# Mutations in a nanobody designed against an Alteromonadales TOBE domain-containing protein

The target was a TOBE domain-containing protein from Alteromonadales.

Target sequence: FMGNYNVLSAPQAAQLLGLEIQGKLAIRPESIYVRESGREYAPHISKPTPAIIKNHQLLGNVIRYQVQVKGCEIAVDLLNRSSERLLQPGSKLELLFNLNELQQVS

Starting nanobody, numbered sequentially: EVQLVESGGGLVQPGGSLRLSCVGSGRDFRYYSVGWYRQAPGQEPEFLARIFLRLNPTYADSVKGRFTISRDLAKSTVYLQMDYLKPEDTAVYYCNANNPQRGLDAWGQGTQVTVSS

All structures and outcomes here were computed, and none was tested experimentally.

## CDR2 position 53 and the CDR1 and CDR3 loops

The p.Leu53Arg + p.Pro100Val + p.Leu104Arg mutant was predicted to bind worse than the starting design, which remained the incumbent. Binder Leu53 had rested against target Leu99, binder Pro100 had grazed target Leu19 and Lys47, and binder Leu104 had made no lasting contact. The mutant had no reliable pose, and the mutations' effects could not be separated.

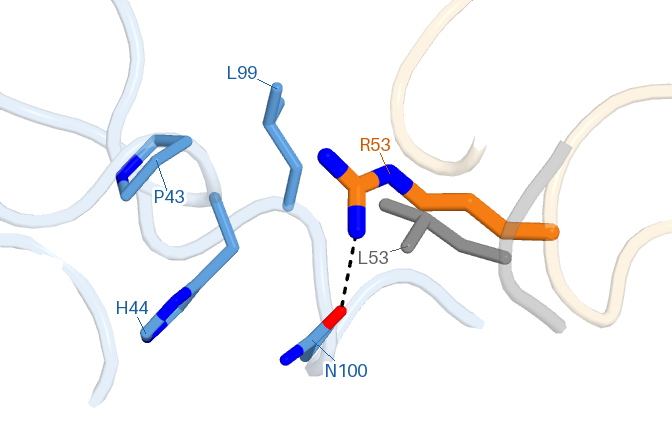
Binder p.Leu53Arg with target Pro43, His44, Leu99 and Asn100, showing the old side chain in gray, the new in orange and target residues in blue. Dashes in these pictures mark polar contacts in a single prediction; the discussion ignores those that don't recur across predictions.

With p.Leu53Arg + p.Asn98Asp + p.Pro100Val on the binder, predicted binding was down against the incumbent. Binder Asn98 had no consistent target partner, so the clearest contact at stake was again the hydrophobic one between binder Leu53 and target Leu99. The new contacts were uncertain, and the set was dropped.

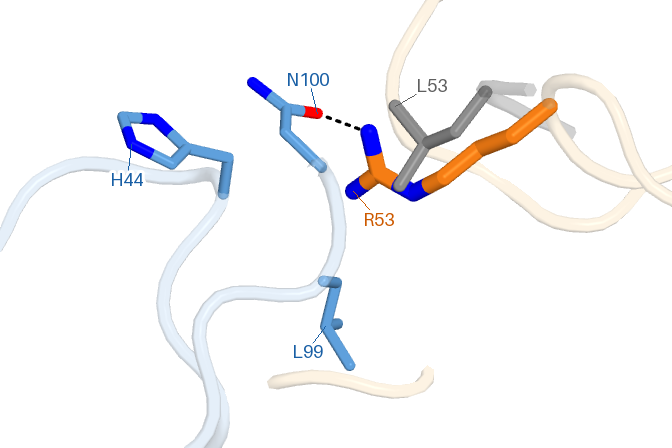
Binder p.Leu53Arg with target His44, Leu99 and Asn100.

Under p.Asp28Phe + p.Tyr31Thr + p.Arg54Ile, modelled affinity went down. Binder Asp28 and Tyr31 had lain against target Pro43, the tyrosine also meeting target His44, while binder Arg54 had brushed target Asn100 and Glu101. Threonine may have lacked the reach of tyrosine, but this discarded mutant could not be placed confidently.

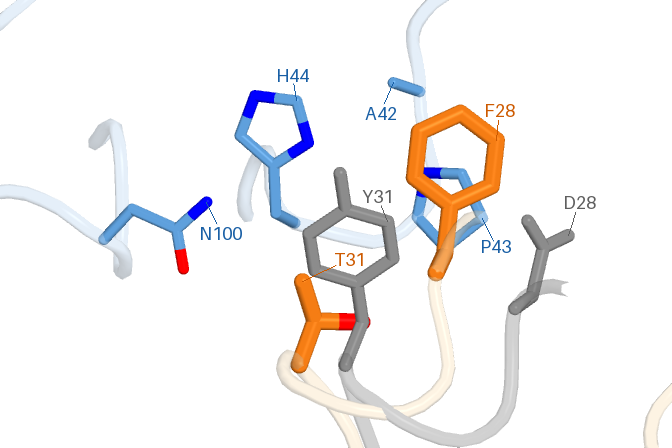
Binder p.Asp28Phe + p.Tyr31Thr with target Ala42, Pro43, His44 and Asn100.

The single p.Leu53Arg mutant was predicted to engage the target less strongly than the incumbent did, and was not kept. A charged side chain replaced the nonpolar partner of target Leu99, and no dependable pose emerged. In this background, arginine apparently did not compensate for the leucine's packing.

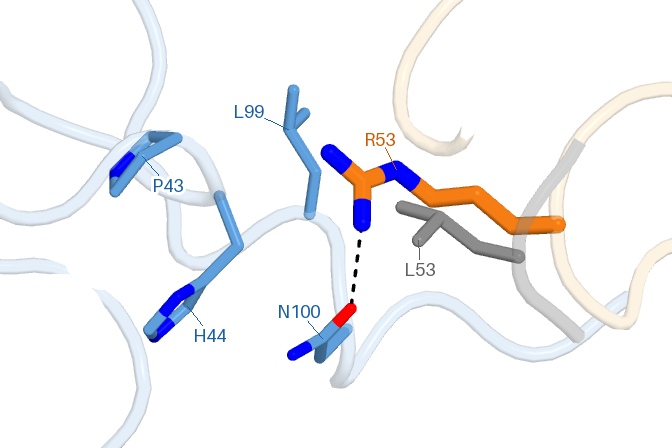
Binder p.Leu53Arg with target Pro43, His44, Leu99 and Asn100.

## The CDR3 tip and CDR2 positions 53 to 56

The p.Asp28Glu + p.Asn56Pro + p.Arg102Asp mutant was expected to bind worse, leaving the incumbent unchanged. Binder Asp28 had touched target Pro43, the backbone of binder Asn56 had hydrogen-bonded to target Gln104, and binder Arg102 had bonded to the backbone of target Ala42. Proline lacks a backbone NH and aspartate a side-chain donor, so these bonds were plausibly lost, although the pose was unresolved.

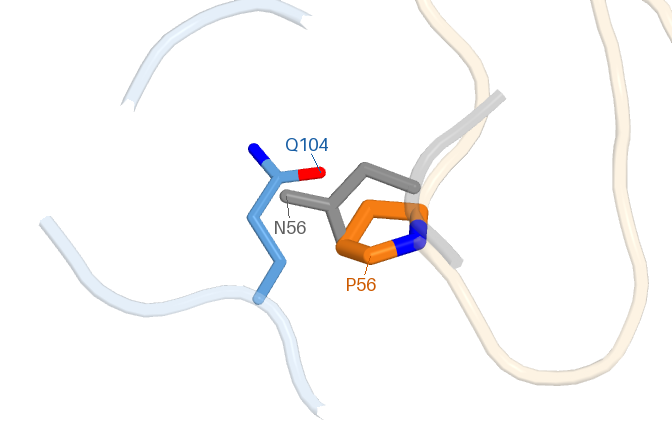
Binder p.Asn56Pro with target Gln104.

With p.Arg54Lys + p.Leu55Ile + p.Arg102Tyr, computed binding was down, and the incumbent stood. Lysine preserved the charge at binder position 54, but isoleucine reshaped the side chain that had met target Leu102. Tyrosine may also have been a poor substitute for arginine as a donor to target Ala42. No trustworthy pose distinguished these possibilities.

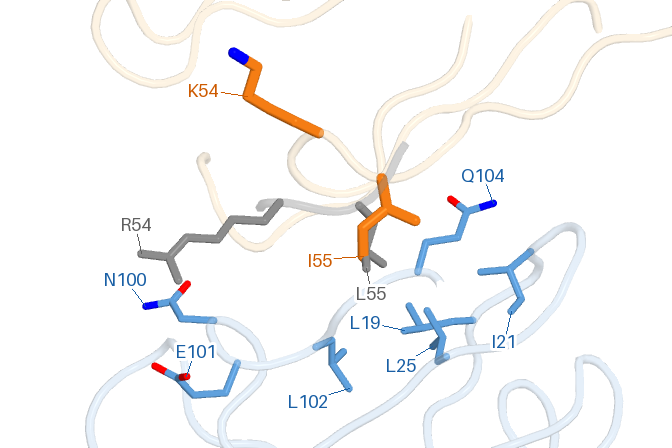
Binder p.Arg54Lys + p.Leu55Ile with target Ile21, Leu25, Asn100, Glu101 and Leu102.

Under p.Arg54Gly + p.Pro100Phe + p.Arg102Tyr, predicted affinity fell. Binder Arg54 and Pro100 had only skimmed the target, making the hydrogen bond from binder Arg102 a recurring suspect, though glycine's flexibility or phenylalanine's bulk could also have mattered. The mutant lacked a settled position and was set aside.

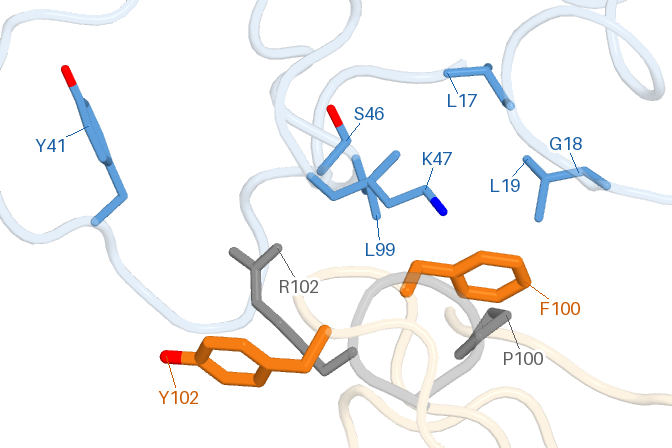
Binder p.Pro100Phe + p.Arg102Tyr with target Gly18, Leu19, Tyr41, Ser46 and Lys47.

The p.Leu53Ile + p.Arg54Phe + p.Gln101Arg mutant was modelled as engaging the target less strongly than the incumbent, which was retained. Binder Gln101 had hydrogen-bonded to the backbone of target Leu17 and Lys47 and nestled against target Ser46 and Leu99. The longer, charged arginine may not have fitted there, but the pose was uncertain and CDR2 had changed too.

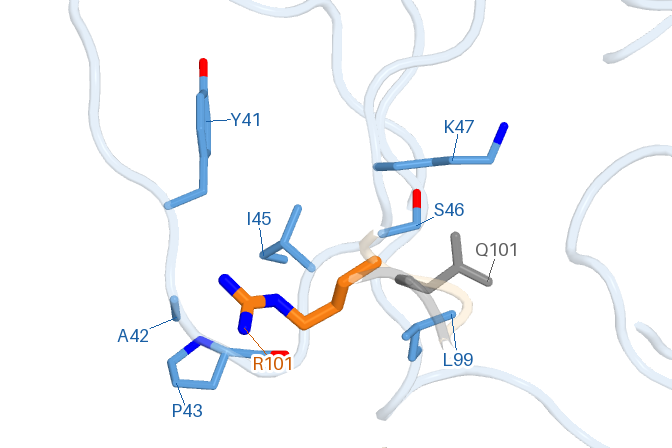
Binder p.Gln101Arg with target Ile45, Ser46, Lys47 and Leu99.

The p.Leu53Arg + p.Arg54Asn + p.Asp105Glu mutant was predicted to bind better and became the incumbent. In place of the leucine's hydrophobic contact, binder Arg53 hydrogen-bonded to the backbone of target Leu99 and Leu102 and leaned on target Asn100. Binder Thr58 and Pro100 gained packing against target Ile21 and Gly18, respectively, while binder Asn54 and Glu105 made no persistent contact. Because p.Leu53Arg alone had been unfavorable, one or both companions mattered. Removing the neighboring positive charge may have let Arg53 settle against the target's backbone carbonyls.

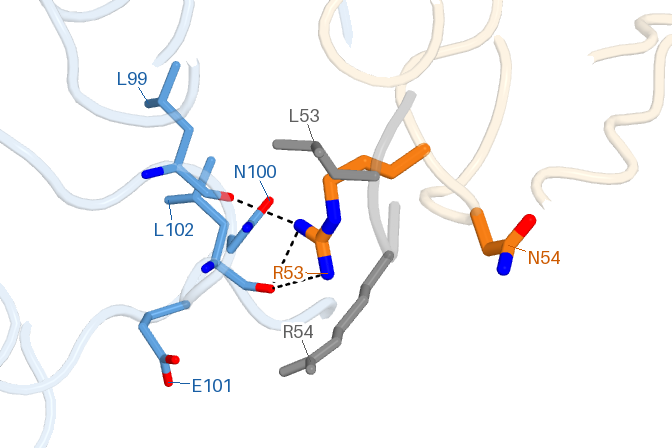
Binder p.Leu53Arg + p.Arg54Asn with target Leu99, Asn100, Glu101 and Leu102.

## The contact loops and flanking positions 57 and 98

With p.Asn98Asp alone, predicted binding was far below that of the new incumbent, and the mutation was rejected. Binder Asn98 had not steadily touched the target and the mutant had no reliable pose, so contacts did not explain the loss. The added charge may have disturbed CDR3.

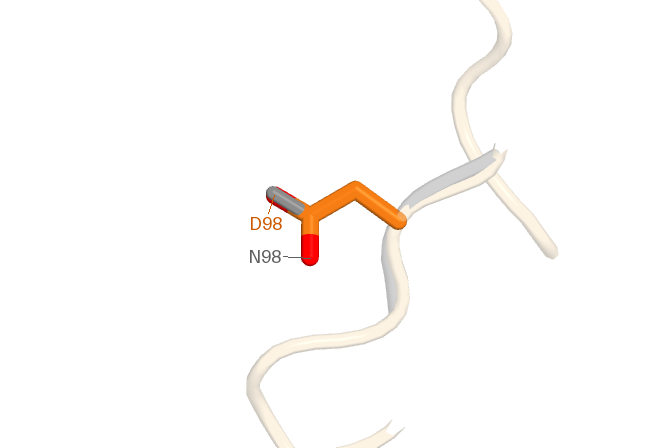
Binder p.Asn98Asp laid onto the earlier design's pose, with no target residue near enough to draw.

Under p.Arg53Phe + p.Asn56Leu + p.Pro100Met, modelled affinity dropped sharply. Phenylalanine could not reproduce the hydrogen bonds of binder Arg53, and leucine removed the amide of binder Asn56 from beside the polar target residues Gln22 and Gln104. Methionine lengthened the side chain facing target Gly18. Any of these could have contributed; the mutant was not confidently placed and was dropped.

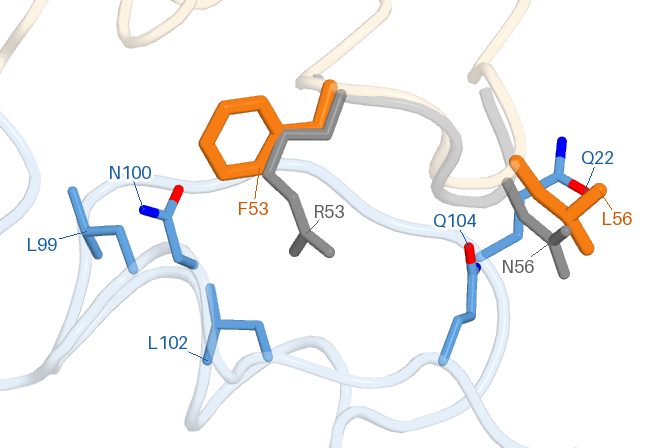
Binder p.Arg53Phe + p.Asn56Leu with target Gln22, Leu99, Asn100, Leu102 and Gln104.

The p.Phe52Met + p.Leu55Phe + p.Pro57Ser mutant was predicted to engage the target far less strongly than the incumbent, which stayed. Binder Phe52 and Leu55 had sat against target Leu19 and Leu25, respectively, and binder Pro57 had grazed target Gln22. Retaining hydrophobic side chains at 52 and 55 did not secure a defined pose, perhaps because their shapes mattered or because the proline was lost.

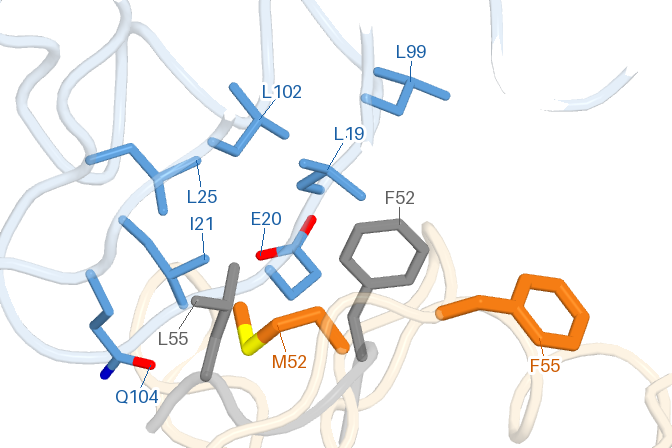
Binder p.Phe52Met + p.Leu55Phe with target Leu19, Ile21, Leu25, Leu99 and Leu102.

The p.Asp28Thr + p.Tyr31Arg + p.Arg102Pro mutant was expected to bind far worse and was not carried forward. Binder Arg102 had hydrogen-bonded to the backbone of target Ala42 and Ile45, which proline could not do. The CDR1 residues covering target Pro43 and His44 changed simultaneously, and the new contacts remained undetermined.

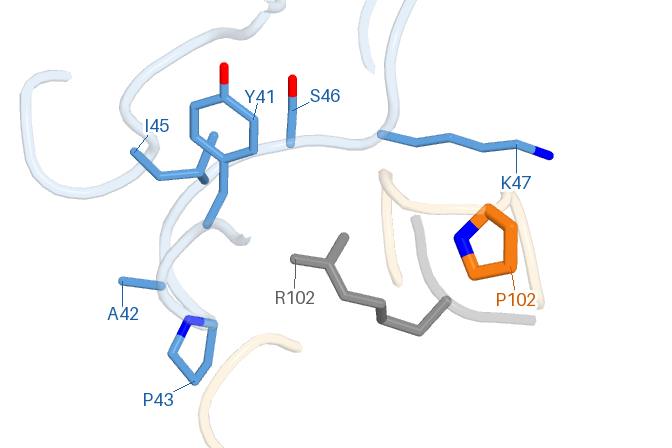
Binder p.Arg102Pro with target Tyr41, Ala42, Pro43 and Ile45.

With p.Pro57Gly on the binder, computed binding was down steeply against the incumbent, so proline stayed. Its marginal contact with target Gln22 hardly accounted for the loss, and the mutant gave no dependable pose. Proline's rigidity may have held CDR2 in a shape that flexible glycine could not maintain.

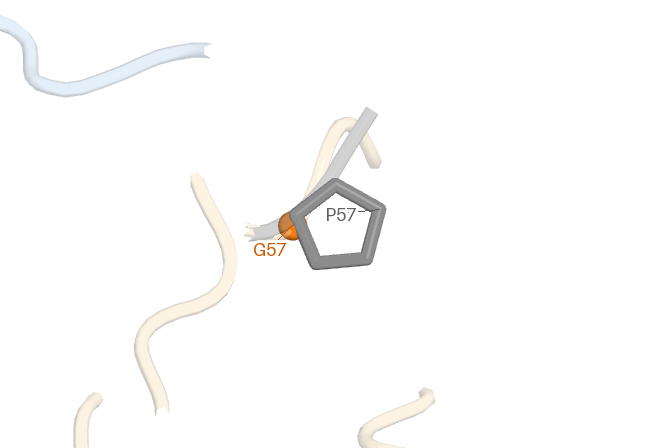
Binder p.Pro57Gly laid onto the earlier design's pose, with no target residue near enough to draw.

## CDR1 position 31 and the CDR2 and CDR3 contacts

Under p.Tyr31Arg + p.Phe52Tyr + p.Pro57Ile, predicted affinity fell greatly, and the incumbent was kept. The mutations charged the partner of target Pro43 and His44, added a hydroxyl to the ring facing target Leu19, and removed binder Pro57. The pose was unresolved, but the glycine result suggested that losing proline could have sufficed.

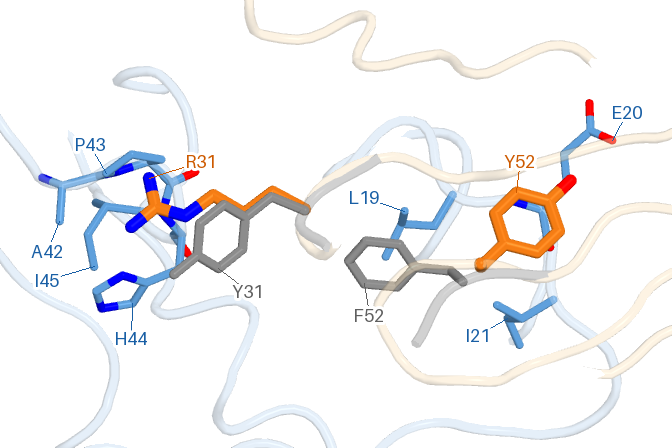
Binder p.Tyr31Arg + p.Phe52Tyr laid onto the earlier design's pose, with target Leu19, Ile21, Pro43 and His44.

The p.Tyr31Met mutant was predicted to engage the target more strongly than the incumbent did, and replaced it. Binder Met31 kept the contact with target His44 but not Pro43, while binder Gln101 gained packing against target Leu99. The flexible, nonpolar side chain may have allowed a favorable adjustment of the interface; an aromatic ring was evidently not essential here.

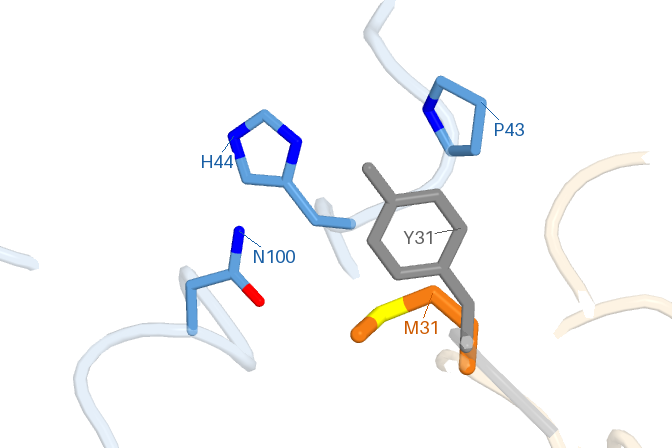
Binder p.Tyr31Met with target Pro43, His44 and Asn100.

With p.Arg30Glu + p.Met31Tyr + p.Pro100Val, predicted binding was up, and this mutant became the incumbent. Binder Arg30 had hydrogen-bonded to target Asn100; Glu30 had no regular partner, but the restored Tyr31 took over that bond and packed against target Pro43, His44 and Asn100. Binder Val100 preserved the contact with target Gly18. Target Leu99 gained packing from binder Phe52 and lost it from binder Gln101, and binder Arg53 stopped leaning on target Asn100. Tyrosine may have benefited from the removal of Arg30, although no mutation was isolated.

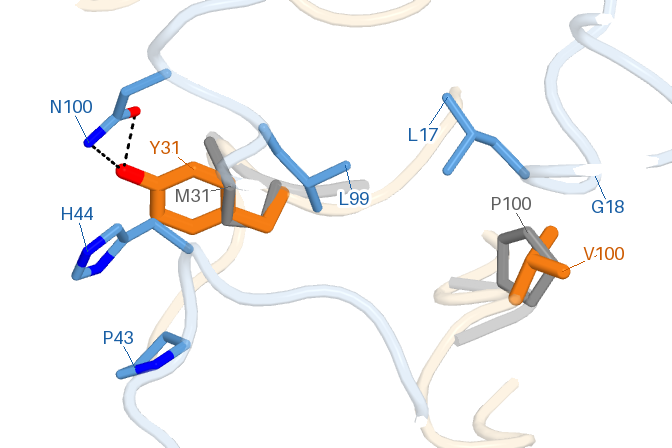
Binder p.Met31Tyr + p.Pro100Val with target Gly18, Pro43, His44 and Asn100.

Under p.Phe52Asn + p.Asn56Asp + p.Arg102Pro, modelled affinity went far down, and the set was rejected. Binder Phe52 had covered target Leu19 and Leu99, a surface ill suited to polar asparagine. Binder Asn56 had hydrogen-bonded through its backbone to target Gln22 and Gln104 and through its side chain to the backbone of target Ser106. Aspartate probably forfeited that last bond, as proline would those to target Ala42 and Ile45, but no reliable pose confirmed this.

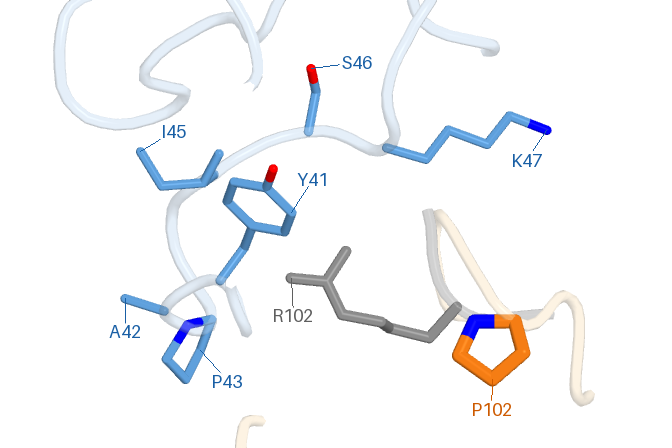
Binder p.Arg102Pro laid onto the earlier design's pose, with target Tyr41, Ala42, Pro43 and Ile45.

## The whole interface

The best design carried p.Arg30Glu + p.Leu53Arg + p.Arg54Asn + p.Pro100Val + p.Asp105Glu. It had a confidently modelled interface and was predicted to bind far better than the starting nanobody.

Final sequence: EVQLVESGGGLVQPGGSLRLSCVGSGRDFEYYSVGWYRQAPGQEPEFLARIFRNLNPTYADSVKGRFTISRDLAKSTVYLQMDYLKPEDTAVYYCNANNVQRGLEAWGQGTQVTVSS

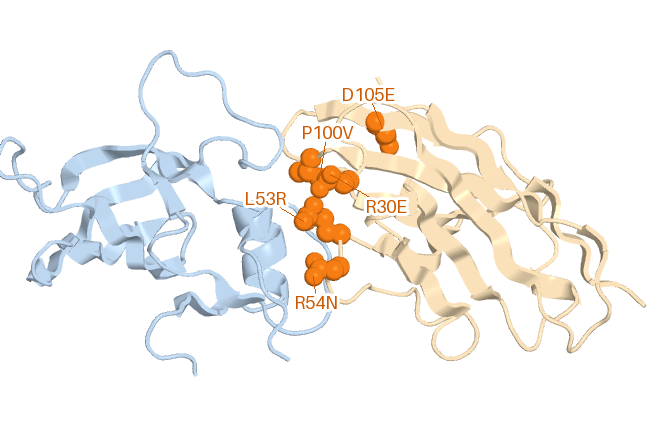
The final complex, with the target in pale blue, the binder in pale orange and side chains that differ from the start as orange spheres.

The predictions favored hydrophobic packing combined with hydrogen bonds to the target's backbone. In CDR2, nonpolar Phe52 met target Leu19 and Leu99, Leu55 met target Ile21, Leu25 and Leu102, and Thr58 lay against target Glu20 and Ile21. Polar contacts came from binder Asn56 and Arg53, the latter bonding to target Asn100 in the final model and favored only alongside binder Asn54 and Glu105. In CDR1, Asp28 met target Pro43, and a large uncharged residue at 31, tyrosine or methionine depending on context, suited target His44. In CDR3, the preferred designs held compact proline or valine at 100 against target Gly18, followed by Gln101 and Arg102, whose long polar side chains reached the target's backbone.

The predictions disfavored glycine at binder position 57, aspartate at 98, and arginine introduced alone at 53. Replacing binder Phe52, Leu55, Asn56, Gln101 or Arg102 always accompanied weaker predicted binding, but only combined mutants tested those positions, so the case for preserving each was less direct.